# Antibody swaps against a lactoylglutathione lyase family enzyme

The target was a catechol 2,3-dioxygenase-like enzyme of the lactoylglutathione lyase family from Actinomycetes, or possibly one domain of it.

Target sequence: MFITGVRHLKIWVTDLGRSRAFYEKVFRLEHSISFADDDGVVRGMSFRIPGVAFELAIRENPELAKAMHDADPFALATTREGLEQWVEHLDRLDIWHPPIVRASRGWACGFRDPDGIQIRLYAYDEEVAGETGDHVVSGGAPKKWMGS

Starting antibody Fv: VH: QVQLQQSDAELVKPGASVKISCKASGYTSTNFEMHWVKQKPEQGLEWIGYIELGYGQKKYNEKFKGKATLTADKSSSTAYMQLNSLTSEDSAVYFCKMNSDGYWGQGTTLTVSS VL: DIVMTQSQKFMSTSLGNRVSVTCKASQNIKSFLAWFQQKPGQSPKTLIYSADFRASGVPDRFTGSGSGTDFTLTINNVQSEDLAEYFCQQGLIYPFTFGGGTKLEIK

The site spanned a helix (Leu16 to Glu24), a strand (Glu30 to Ala36), a loop (Asp39 to Val42) and neighbouring strands bearing Met45 and Arg48. Antibody residues are marked heavy or light and numbered sequentially along each chain; unmarked residues are the target's. All structures and outcomes here came from a structural model and remain plausible but untested predictions.

## Heavy asparagine 31 to histidine, light isoleucine 93 to phenylalanine

Before these swaps, the heavy Asn31 backbone hydrogen-bonded to Ser32, and light Ile93 rested on Val41. Predicted affinity fell sharply. The variant could not be placed reliably, so contacts offered no explanation.

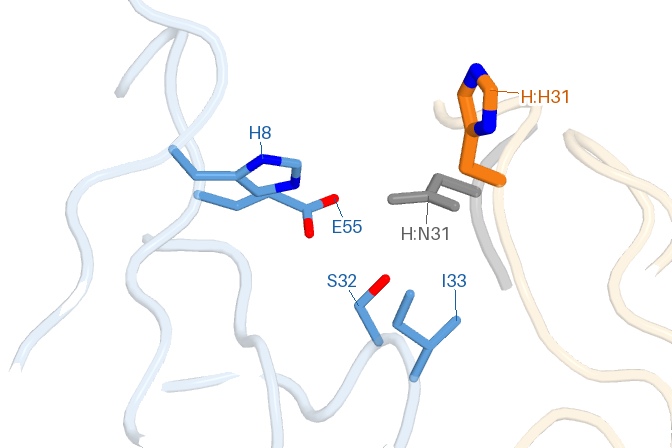
Heavy asparagine 31 (gray) to histidine (orange), overlaid on the earlier pose, with target Ser32, Ile33 and Glu55 in blue. Each close-up shows one of several predicted models, with close polar atoms joined by dashes; only those that persist from model to model count as bonds in the text.

## Heavy glutamate 33 to tyrosine, light phenylalanine 32 to methionine

Heavy Glu33 had lain against Ile33 and bonded to the Ser34 backbone, while light Phe32 covered Leu16, Gly17 and Met45. Replacing them brought a steep fall in predicted affinity. No trustworthy pose emerged, perhaps because strand and helix contacts were disturbed together.

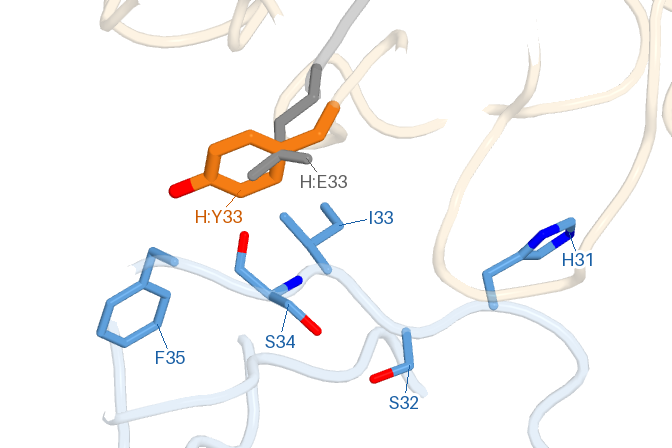
Heavy glutamate 33 to tyrosine, with Ile33 and Ser34.

## Light tyrosine 49 to leucine, light glycine 91 to phenylalanine

Light Tyr49, a framework residue, had pressed against Glu24, and light Gly91 grazed Val42. Predicted affinity fell. The leucine found no lasting contact and the phenylalanine only brushed Arg20 and Val42, probably too little compensation.

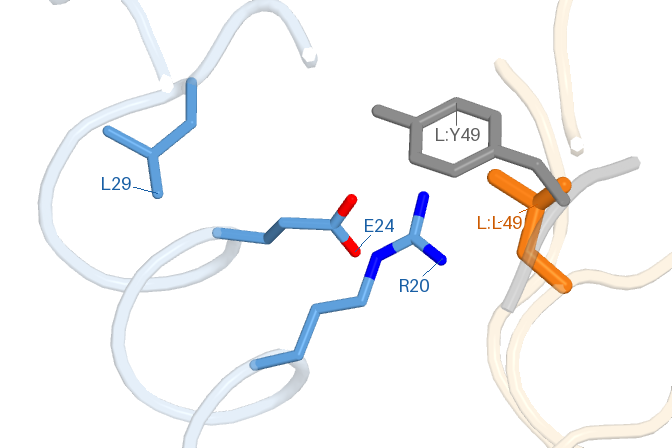
Light tyrosine 49 to leucine, with Arg20 and Glu24.

## Heavy asparagine 99 to serine, heavy serine 100 to leucine, light phenylalanine 53 to isoleucine

Both heavy residues, in CDR-H3, had hydrogen-bonded to His31; light Phe53 lay across Ala21, Glu24 and Lys25. Predicted affinity rose, and this variant became the parent sequence.

Heavy Ser99 kept the bond to the His31 backbone, the other new residues made only light contact, and heavy Glu33 gained a backbone-to-backbone bond with Ser32. The smaller serine may have let the strand settle closer, though no swap was isolated.

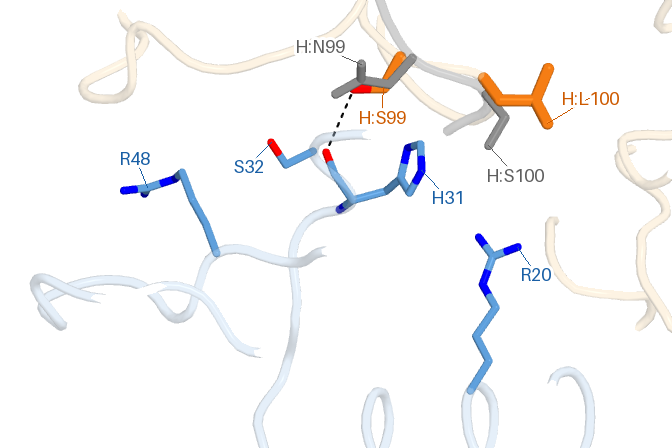
Heavy asparagine 99 to serine and serine 100 to leucine, with His31 and Ser32.

## Heavy threonine 28 to glycine, light serine 31 to glutamine, light serine 50 to threonine

Heavy Thr28 had bonded to Arg48, light Ser31 skimmed Gly17, and light Ser50 bonded to Arg20 and Glu24. Predicted affinity held about level, and the parent sequence stayed. The threonine kept both helix bonds, and added packing on Gly17, Arg20 and Ala21 possibly offset the glycine's lost contact.

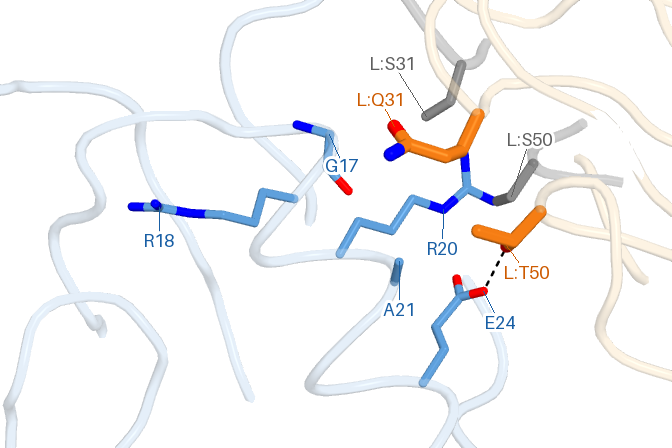
Light serine 50 to threonine and serine 31 to glutamine, with Gly17, Arg20 and Glu24.

## Light serine 31 to threonine, light tyrosine 94 to leucine

Light Ser31 had grazed Gly17, while light Tyr94, in CDR-L3, touched Ala36 and paired backbones with Gly40. This step raised predicted affinity, and both swaps were carried forward.

The threonine still only grazed Gly17; the leucine kept Gly40 but released Ala36. Hydrogen bonds appeared from heavy Tyr27 to Arg48 and from heavy Ser99 to the Ser32 backbone, suggesting an indirect benefit.

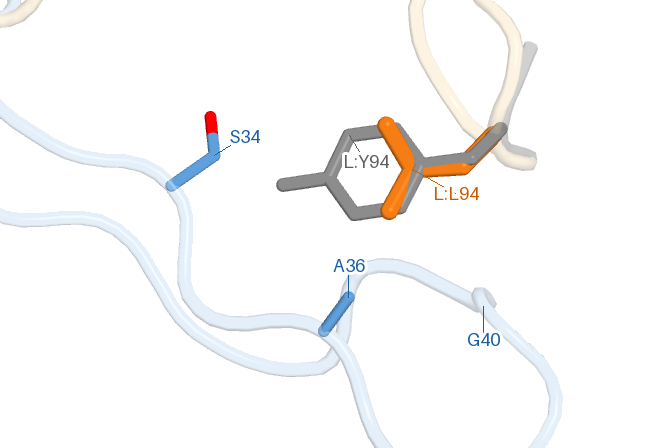
Light tyrosine 94 to leucine, with Ala36 and Gly40.

## Heavy serine 99 to asparagine, light isoleucine 93 to threonine, light leucine 94 to phenylalanine

Heavy Ser99 had bonded to the backbones of His31 and Ser32, and both light residues met the loop around Gly40. A fall in predicted affinity followed. Loop contacts survived, but the asparagine missed Ser32 and heavy Tyr27 lost its Arg48 bond, either a plausible cause.

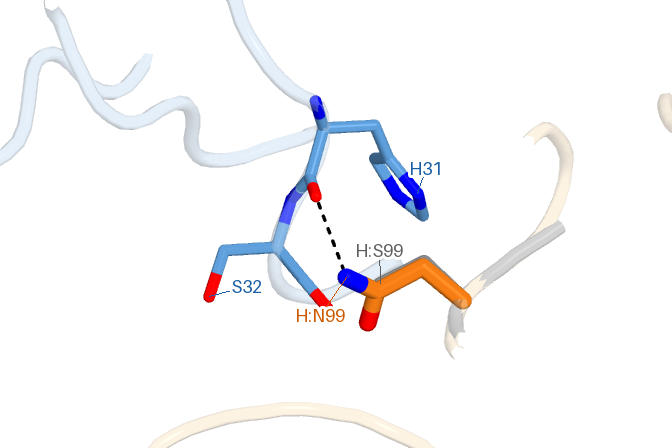
Heavy serine 99 to asparagine, with His31 and Ser32.

## Light lysine 30 to histidine, light phenylalanine 32 to histidine

In CDR-L1, light Lys30 had formed a salt bridge with Glu60, and light Phe32 sat on Leu16 and Gly17. Predicted affinity fell a long way. The bridge vanished, and although light His32 still reached the helix, its polar ring probably suited that nonpolar patch less.

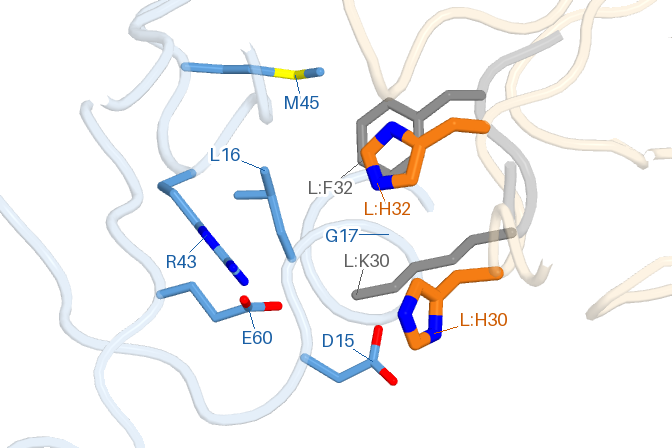
Light lysine 30 and phenylalanine 32 to histidines, with Leu16, Gly17 and Glu60.

## Heavy phenylalanine 32 to tyrosine, heavy serine 99 to asparagine, light isoleucine 53 to leucine

Heavy Phe32 had brushed Ser32 and Ile33, heavy Ser99 held the strand backbone, and light Ile53 leaned on Ala21 and Glu24. Together the swaps lowered predicted affinity. The tyrosine changed little and the leucine sat loosely. Heavy residues 99 and 33 both lost bonds to Ser32, again suggesting that asparagine fitted less well.

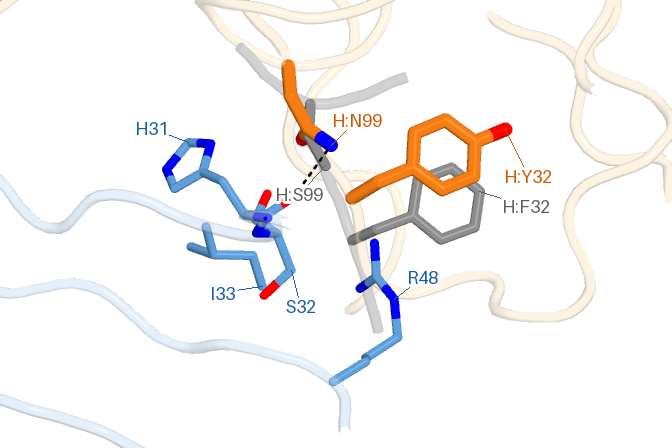
Heavy serine 99 to asparagine and phenylalanine 32 to tyrosine, with His31, Ser32 and Ile33.

## Light phenylalanine 32 to leucine, light leucine 94 to tyrosine

Light Phe32 had covered Leu16 and Gly17, and light Leu94 held Gly40. The fall in predicted affinity was large. The tyrosine regained Ala36, but light Leu32 scarcely reached the helix, and two heavy-chain hydrogen bonds disappeared. Hydrophobicity alone apparently could not replace the flat ring.

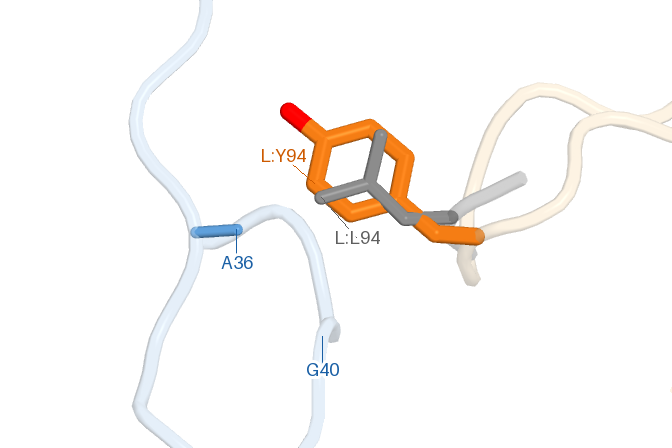
Light leucine 94 to tyrosine, with Ala36 and Gly40.

## Heavy tyrosines 27 and 50 to phenylalanine, light phenylalanine 32 to tyrosine

Heavy Tyr27 had bonded to Arg48, heavy Tyr50 skimmed Ser34, and light Phe32 lay on the helix. Predicted affinity fell heavily. The Arg48 bond went, the pose moved, and light Tyr32 traded Gly17 for Val42 and Met45. Its hydroxyl may have been hard to accommodate.

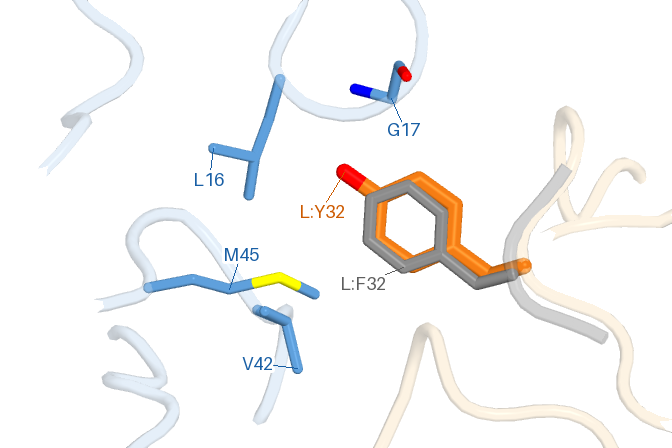
Light phenylalanine 32 to tyrosine, with Leu16, Val42 and Met45.

## Heavy serine 99 to isoleucine, light isoleucine 53 to leucine

Heavy Ser99 had bonded twice to the strand, and light Ile53 touched Ala21 and Glu24. With these swaps, predicted affinity fell. The leucine exchanged Ala21 for Lys25, while heavy Ile99 merely grazed His31, its missing hydroxyl a likely cost.

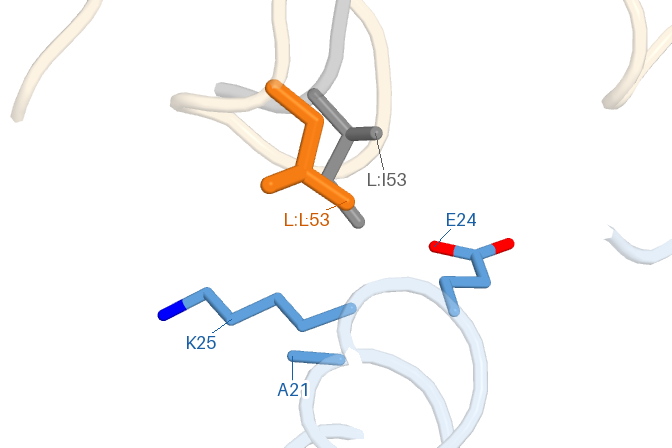
Light isoleucine 53 to leucine, with Ala21, Glu24 and Lys25.

## Heavy phenylalanine 32 to tyrosine, light phenylalanine 96 to tyrosine

Heavy Phe32 had skimmed the strand, and light Phe96 rested on Val42. Predicted affinity was essentially unchanged, and neither swap was kept. Both rings retained their contacts, so the hydroxyls seemed tolerated but idle.

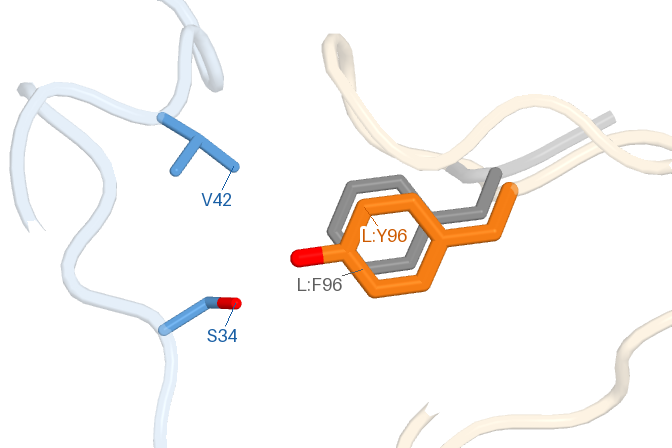
Light phenylalanine 96 to tyrosine, with Ser34 and Val42.

## Heavy tyrosine 55 to asparagine, light glycine 91 to glutamine

Heavy Tyr55 had made faint contact with Arg7, as light Gly91 had with Val42. Predicted affinity rose, giving a new parent sequence.

The asparagine had no stable partner, and the glutamine only brushed Arg20 and Val42. The gain may have come from packing added elsewhere: heavy Ser99 against Ser32 and light Phe32 against Met45.

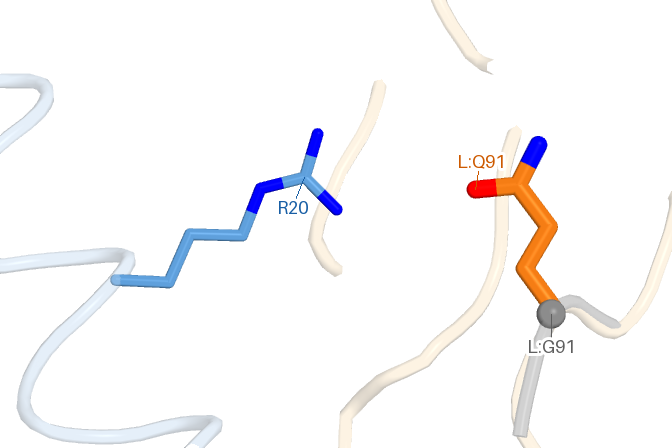
Light glycine 91 to glutamine, with Arg20.

## Heavy phenylalanine 32 to leucine, heavy serine 99 to aspartate

Both old residues had packed against Ser32, with the serine also bonding to the strand backbone. Predicted affinity fell steeply. The leucine sat loosely, and the aspartate gained a salt bridge to Arg48 but lost both backbone bonds, probably because a carboxylate cannot donate hydrogen bonds.

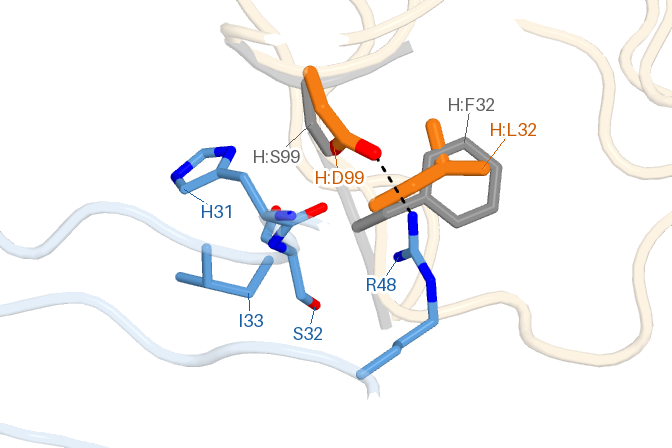
Heavy serine 99 to aspartate and phenylalanine 32 to leucine, with His31, Ser32 and Arg48.

## Heavy phenylalanine 32 to leucine, light lysine 30 to aspartate, light leucine 94 to tyrosine

Heavy Phe32 had touched Ser32, light Lys30 lay near the like-charged Arg43, and light Leu94 held Gly40. Predicted affinity hardly moved, leaving the parent sequence in place.

The aspartate met another like charge, Asp15, and the tyrosine added Ala36. Tolerance of heavy Leu32 and light Tyr94 here suggested that their earlier partners, heavy Asp99 and light Leu32, had driven those large falls.

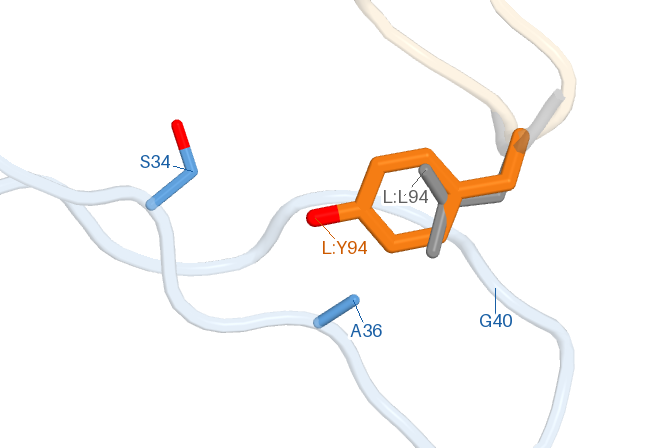
Light leucine 94 to tyrosine, with Ser34, Ala36 and Gly40.

## What the predictions favored

The best design combined heavy Asn55, Ser99 and Leu100 with light Thr31, Ile53, Gln91 and Leu94, and its predicted affinity stood far above the start.

Final sequence: VH: QVQLQQSDAELVKPGASVKISCKASGYTSTNFEMHWVKQKPEQGLEWIGYIELGNGQKKYNEKFKGKATLTADKSSSTAYMQLNSLTSEDSAVYFCKMSLDGYWGQGTTLTVSS VL: DIVMTQSQKFMSTSLGNRVSVTCKASQNIKTFLAWFQQKPGQSPKTLIYSADIRASGVPDRFTGSGSGTDFTLTINNVQSEDLAEYFCQQQLILPFTFGGGTKLEIK

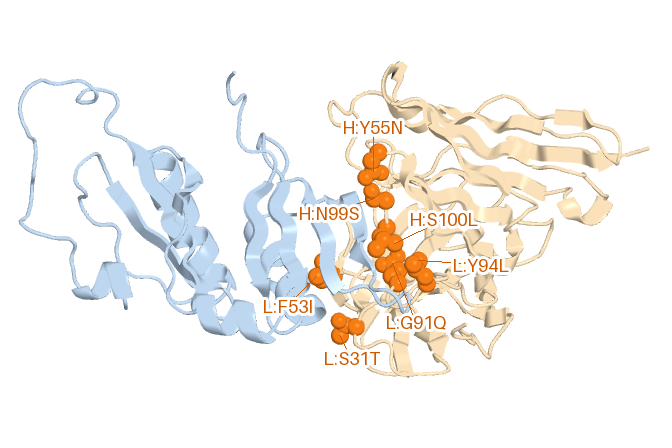
The final complex, with the target pale blue, the antibody pale orange and changed side chains as orange spheres.

The predictions favored hydrogen bonds to the target's backbone: along the strand through heavy Glu33 and a small hydroxyl side chain at heavy 99, and along the loop through the backbones of light 92 and 94. On the helix they favored phenylalanine at light 32 over Leu16 and Gly17, and probably tyrosine at light 49 against Glu24. Either phenylalanine or tyrosine served at light 96 against Val42.

The swaps to avoid, inferred from combined edits, were asparagine, isoleucine or aspartate at heavy 99, and methionine, histidine, leucine or even tyrosine at light 32.